The target was the bacterial CRISPR type III-B/RAMP module-associated protein Cmr5.

Target sequence: MTAQTREQQRALDVYARVRTARDKGKALCAEYKPRVNGLGAAVLRDGLAAALAFLEREVKSNAAAQHLLEDLTWCLERARLPGLSEPSLKRLGLPGAVRALGLNEYMLATRESLRLLVWFRRAVQATFPLEEREHA

Starting minibinder sequence: DEEMSIPEAVRVYREKAMKLLGVKDFELAHRIAHQAITHRAPNLVKGVPPEDAIREVWKRILAQ

Predicted starting complex, target first:
């Protein structure tokens, strides 16, 4: 009977997805973590639609980019945002669905994405193997 | 405003930024537009006006 806050639910959803990415191996972790860190900055710099378009361009050639896009899509569906329902996300993919939003829906999606990406950054920091050779 | 497509909203914000700030560089105004829309997103309940978001983004750019 204990209610969870929305923030706790975001954390649980994100950690679940990040752990599945981790379990795919160290090679994927090495590609996933930088993309998590870069996606939030790209949203702030270029806006959500452009940030997702950049990520989308990589999914054909990069399994970590594909995994991250799928993970963010799953988390956003669970946030129950207007215009980002399961049918729309399945039909258009997240980048396509976001491009189809009106401005207020887009702002809600942007806010939720930034909130989720804080948790993604924390989850990869907490669960991914440390890189002991980060020196050039 | 709420019924605008994303490209239309970006155009509107870019034009506002150019007018309010005197920015003539299209690419800079375009970036300000996206950042202003993104700045408005965290708290839609407060109703931050587009002009205030544009000025806040500009202030942050100038402080860098």
């Amino acid at each position: 009977m204990t209610a969870q806050t929305r923030e706790q639910q975001r954390a649980l959803d994100v950690y679940a997805r990040v752990r599945t990415a981790r379990d795919k191996g160290k090679a994927l972790c090495a590609e996933y973590k930088p993309r998590v860190n870069g996606l939030g900055a790209a949203v702030l710099r270029d806006g959500l639609a452009a940030a997702l378009a950049f990520l989308e361009r990589e999914v054909k050639s990069n399994a970590a980019a594909q995994h991250l896009l799928e993970d963010l899509t799953w988390c956003l569906e669970r946030a129950r945002l207007p215009g980002l329902s399961e049918p729309s996300l399945k039909r258009l993919g997240l980048p396509g669905a976001v491009r189809a939003l009106g401005l207020n829906e887009y702002m809600l999606a942007t806010r939720e994405s930034l909130r989720l990406l804080v948790w993604f950054r924390r989850a990869v920091q907490a669960t991914f193997p440390l890189e002991e050779r980060e020196h050039a | 405003d709420e019924e605008m497509s994303i490209p239309e909203a970006v155009r509107v914000y870019r034009e506002k930024a150019m007018k309010l700030l005197g920015v003539k560089d299209f690419e800079l105004a375009h970036r300000i537009a996206h950042q202003a829309i993104t700045h408005r997103a965290p708290n839609l309940v407060k109703g931050v006006p587009p002009e205030d978001a544009i000025r806040e983004v500009w202030k942050r750019i100038l402080a860098q």

All structures and changes in binding described here came from computation, not from experiment.

The first candidate carried A9->F in binder helix 1, where alanine had packed against target L103. By the score it was far inferior to the starting design, which remained the reference, the best design so far. No reliable pose was obtained; one inference was that the site could not readily accommodate an aromatic ring.

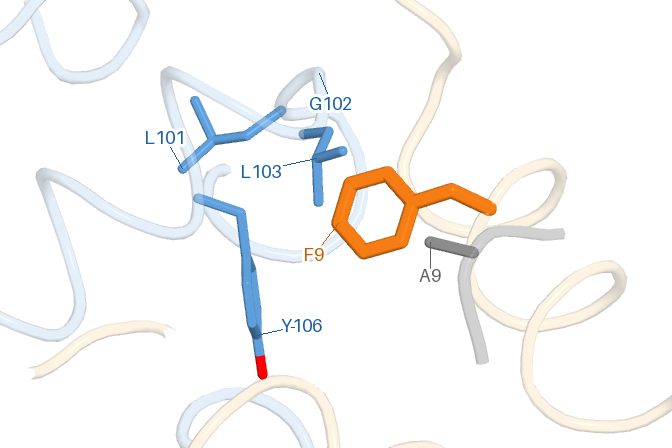
A9->F with target L101, G102, L103 and Y106, showing the old side chain in gray, the new one in orange and target residues in blue. Each close-up shows one of several predicted models, with close polar atoms joined by dashes; a bond that most other predictions lack is treated as absent in the text.

The swap H34->N, in binder helix 2, replaced a histidine that lay against target D46 and hydrogen-bonded to its backbone. This candidate scored about level with the reference and was not kept. Asparagine retained the packing without the hydrogen bond, suggesting that the bond was dispensable.

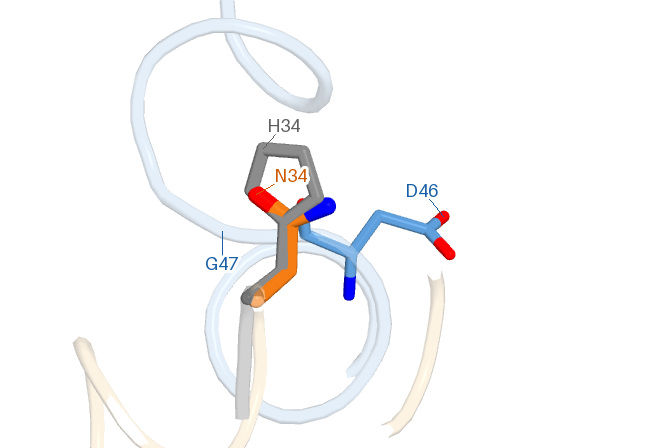
H34->N beside target D46 and G47.

E2->G + E3->N + I6->L altered the binder's N-terminal loop and helix 1. E2 had grazed target G102, L103 and N104, E3 had made no steady contact, and I6 had rested on target Y106. The candidate was superior by the score and became the reference. G2 brushed only target N104, N3 stayed free and L6 still met target Y106, while binder H34 lost its hydrogen bond. No single swap could be credited from this comparison.

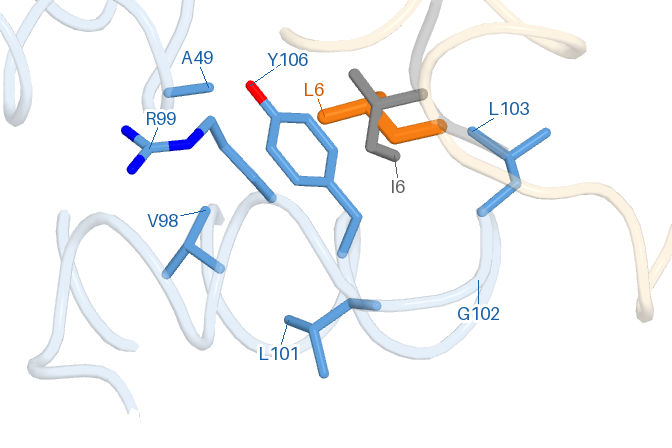
I6->L among target residues including V98, L103 and Y106.

A9->Y + R31->S + L44->M spanned two binder helices. A9 had touched target L103, R31 had formed a salt bridge with target D46 near the like-charged R45, and L44 had packed against target M107 and L108. The result was far inferior by the score, and the binder could not be placed reliably. Another ring at position 9 was a plausible cause, although the other swaps may have contributed.

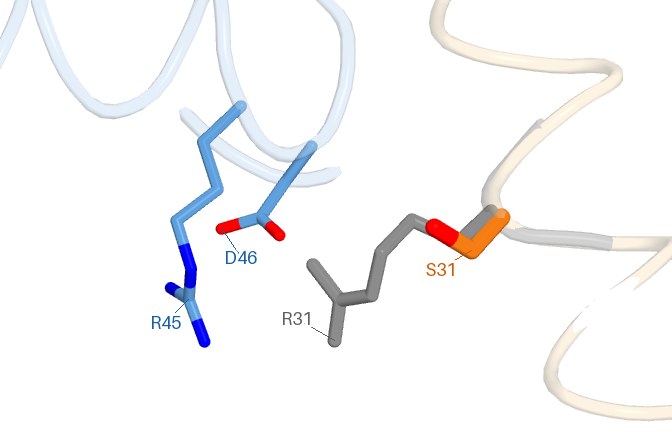
R31->S, laid onto the earlier design's pose, with target R45 and D46.

In D1->N + A9->E + R31->K, the old D1 had skimmed target L103, A9 had packed against it, and R31 had paired with target D46. The score rated this candidate far inferior. Its pose was uncertain. Since lysine preserved the charge at position 31, suspicion fell mainly on placing a carboxylate beside the target's nonpolar L103.

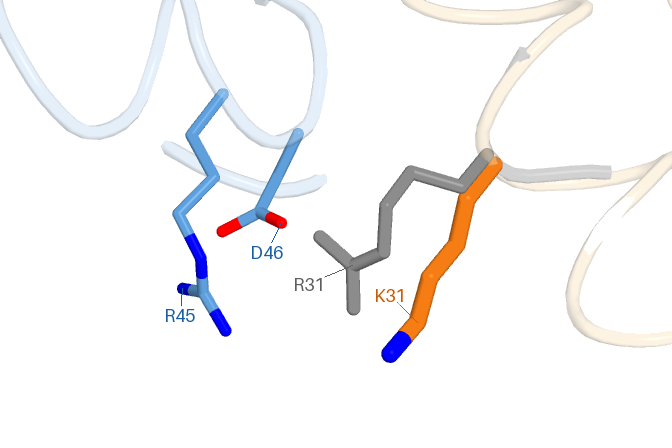
R31->K, superimposed on the earlier design's pose, with target R45 and D46.

H34->N was then applied to the current reference, whose histidine lay against target D46 without a hydrogen bond. The candidate proved superior by the score, and the swap was carried forward. Asparagine packed against the same residue, so the contacts did not explain the gain. Possibly the smaller polar side chain paid off once there was no hydrogen bond to give up.

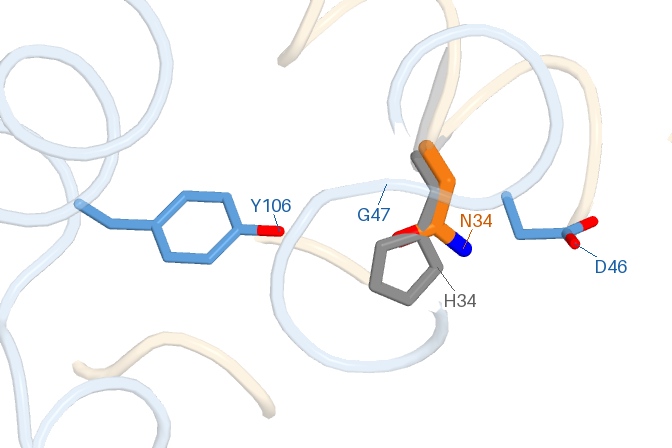
H34->N with target D46, G47 and Y106.

G2->D + R40->P + L44->S replaced a loop glycine that brushed target N104 and two helix 2 residues that lay on target M107, with L44 also reaching target L108. It was far inferior by the score, and no dependable complex emerged. Proline may have distorted the helix, and serine probably left the target's hydrophobic surface poorly covered.

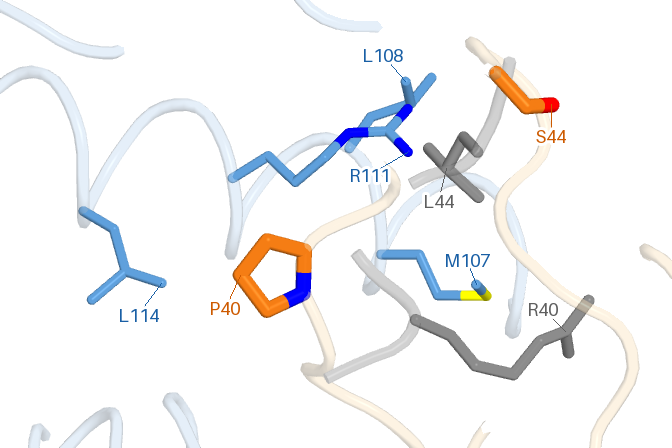
R40->P and L44->S with target M107, L108, R111 and L114.

L6->I restored the starting residue where leucine had packed against target Y106. By the score the candidate was inferior, so leucine stayed. Isoleucine still touched Y106, but binder I37 lost its packing against target L103 and M107. Branching closer to the backbone may have changed how the helices were seated, and the result suggested that leucine had contributed to the earlier three-swap gain.

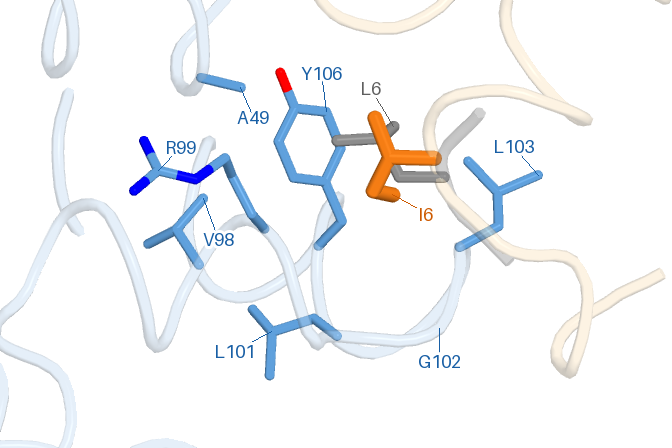
L6->I among target residues including A49, L103 and Y106.

P42->L exchanged a helix 2 proline that had only grazed target R111. This candidate was far superior by the score and became the reference. L42 packed against target L114 and binder L44 gained contact with target R111, although binder I37 parted from target M107. Leucine probably helped both by adding hydrophobic contact and by supplying the backbone NH that proline lacks, allowing a more regular helix.

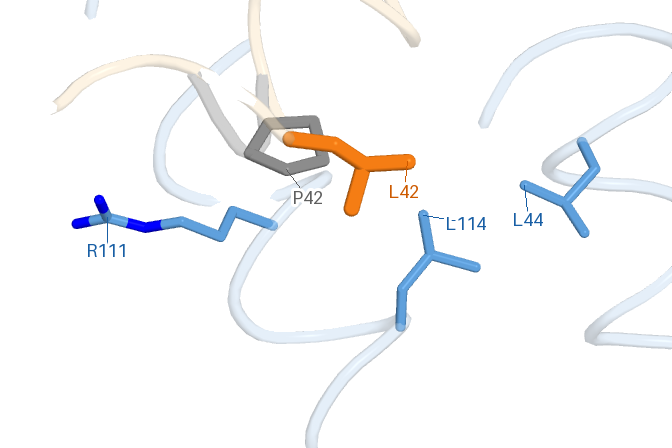
P42->L with target L44, R111 and L114.

R40->V shortened a helix 2 side chain that had rested on target M107. The variant came out far inferior by the score and yielded no trustworthy pose. Valine lacked the reach and charge of arginine, either of which might have mattered.

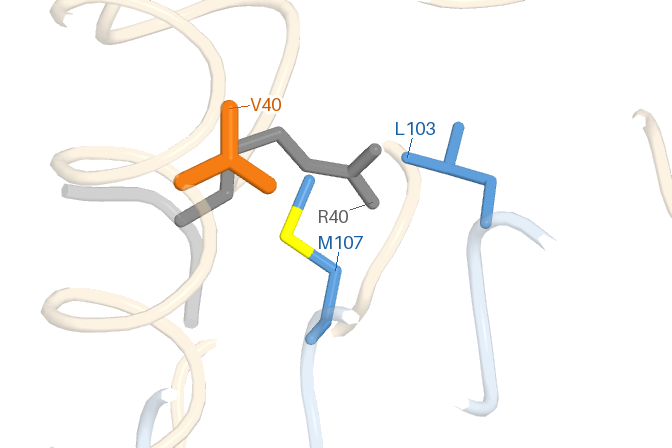
R40->V near target L103 and M107.

Next came S5->E + Q35->N + L44->K. In the binder, loop residue S5 had skimmed target L101, Q35 had hydrogen-bonded to the backbone of target R45, and L44 had covered target M107, L108 and R111. By the score the combination was far inferior. E5 made only glancing contacts and N35 kept the hydrogen bond, whereas K44 traded its packing for a hydrogen bond to target N104. That lost packing was the likeliest cause, though it was not tested alone.

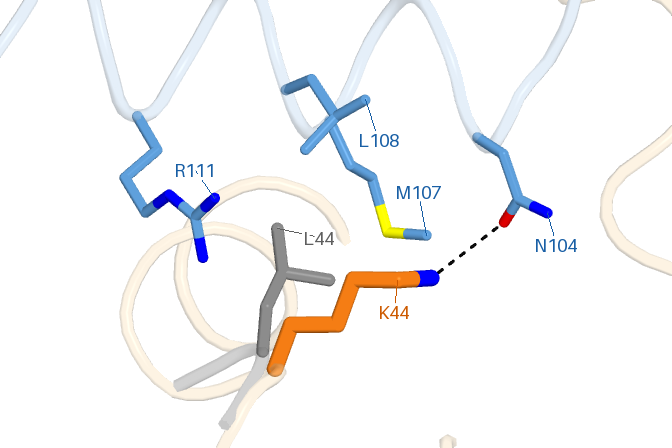
L44->K with target N104, M107, L108 and R111.

A9->W put tryptophan in place of the helix 1 alanine lying against target L103. The candidate was inferior to the reference by the score. W9 packed against target L103 and Y106, but the backbone hydrogen bond between binder M4 and target L103 disappeared, as though the ring fitted only by displacing the loop. Size alone did not explain why phenylalanine had cost more in the starting design.

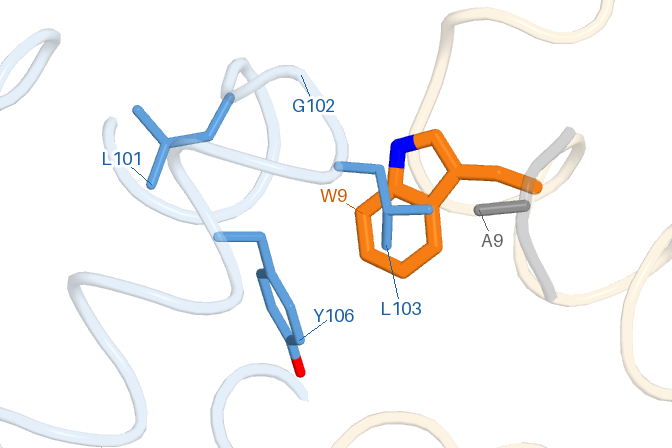
A9->W with target L101, G102, L103 and Y106.

S5->A removed the hydroxyl from a loop residue in light contact with target L101. The score was essentially unchanged, and the reference stood. Alanine brushed target L101 and G102, so the hydroxyl appeared to contribute little.

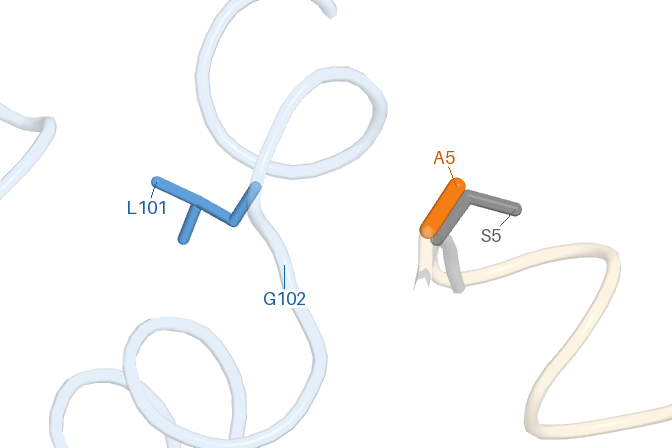
S5->A beside target L101 and G102.

Y13->I replaced a helix 1 tyrosine that just reached target L103. Candidate and reference were comparable by the score, and tyrosine was retained. Isoleucine made no steady contact with the target, consistent with a position at the rim of the interface.

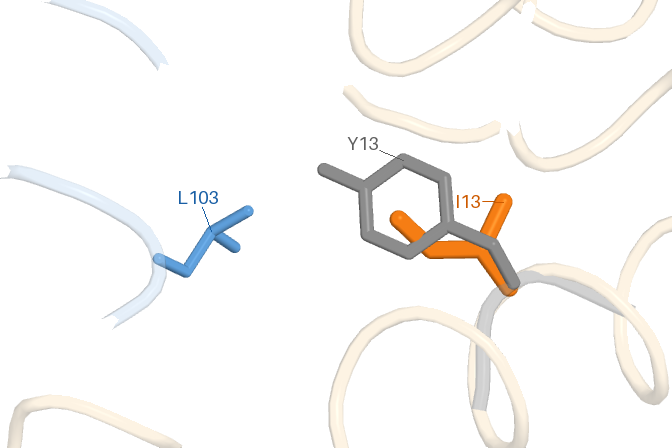
Y13->I with target L103.

R40->L offered target M107 a leucine in place of the arginine that had lain against it. The score placed this candidate far inferior to the reference, and its binding mode was unresolved. Because leucine suits helices and is hydrophobic, those qualities seemed insufficient here, pointing to arginine's length or charged tip.

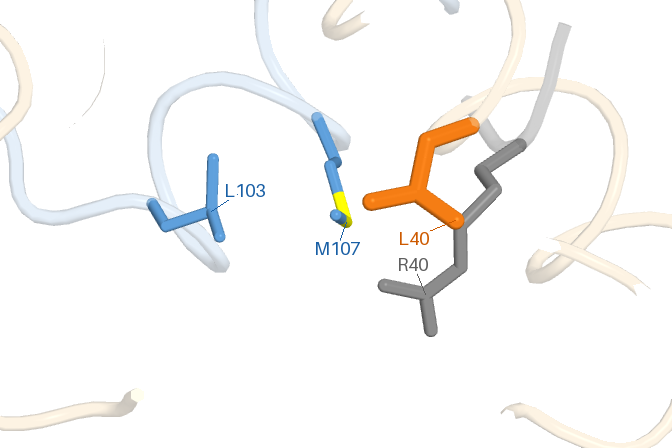
R40->L near target L103 and M107.

Y13->M substituted a flexible side chain for the ring that grazed target L103. It scored on a par with the reference and was set aside. Methionine had no lasting target contact, and packing was lost between binder I37 and target L103 and between binder R40 and target M107. Contact with M107 therefore seemed an incomplete explanation for the importance of R40.

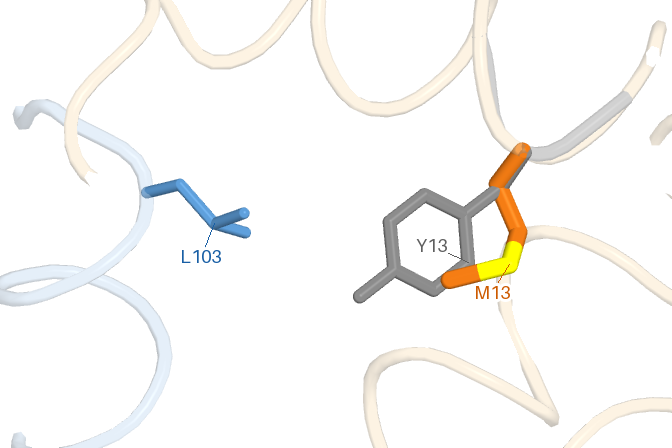
Y13->M with target L103.

S5->L enlarged the loop residue that skimmed target L101. The score showed no clear difference, so serine stayed. Leucine lightly touched target A100, L101 and G102, binder G2 gained a backbone hydrogen bond with target N104, and binder Y13 settled against target L103. These peripheral additions apparently did little for predicted binding.

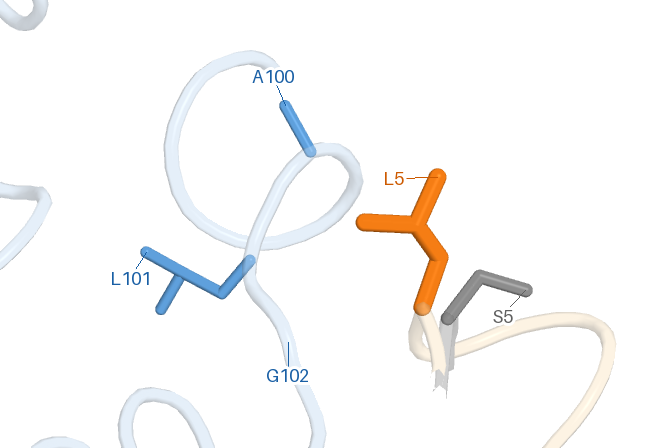
S5->L beside target A100, L101 and G102.

M4->N + Y13->V + Q35->Y changed the binder's loop and two helices. M4 had shared a backbone hydrogen bond with target L103, Y13 had brushed that residue, and Q35 had bonded to the backbone of target R45. The candidate was far inferior by the score, with no credible pose. Tyrosine may have been unable to reproduce glutamine's hydrogen bond, or losing methionine may have unsettled the loop; the two could not be separated.

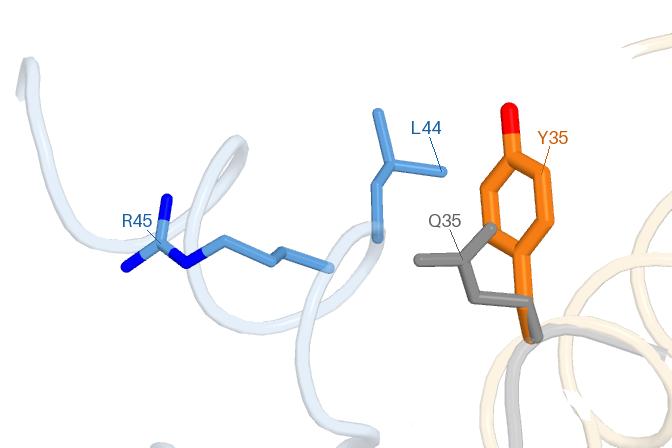
Q35->Y with target L44 and R45.

G2->Y added a ring at a loop position that had lightly touched target N104. It was about equal to the reference by the score and was not adopted. Tyrosine found no steady partner on the target and probably faced solvent.

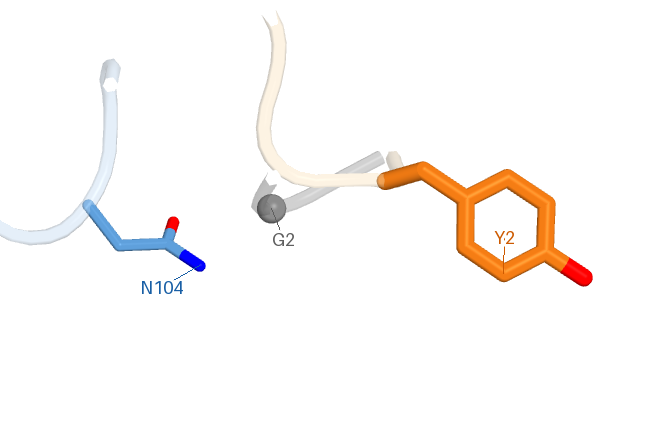
G2->Y with target N104.

The best design overall carried E2->G + E3->N + I6->L + H34->N + P42->L. It was far superior to the start by the score, and its interface was predicted with confidence.

Final sequence: DGNMSLPEAVRVYREKAMKLLGVKDFELAHRIANQAITHRALNLVKGVPPEDAIREVWKRILAQ

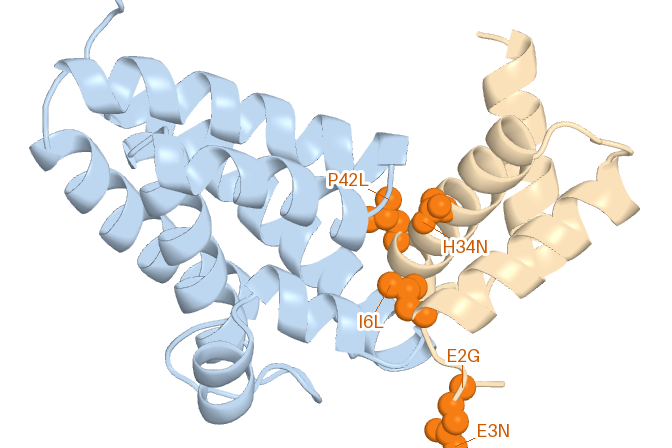
The whole final complex, with the target in pale blue, the binder in pale orange and side chains differing from the start as orange spheres.

Taken together, the predictions favored a binder that covered the largely nonpolar target surface from L103 to L114. On binder helix 1, this meant leucine rather than isoleucine at position 6, against target Y106, and a small alanine at position 9, against target L103. On helix 2, I37 met target L103 and Y106, A41 met target M107 and T110, L42 met target L114, and L44 met target M107, L108 and R111. Arginine was strongly preferred at position 40. Hydrogen bonds ran from the binder's M4 backbone and Q35 to the backbones of target L103 and R45, respectively, and asparagine at position 34 matched or surpassed histidine beside target D46.

The predictions disfavored aromatic residues at binder position 9, valine or leucine at 40, and proline at 42. Evidence against glutamate at 9, proline at 40 and polar residues at 44 came only from combined swaps. Binder positions 2, 5 and 13 tolerated the single swaps tried, with no clear gain in predicted binding.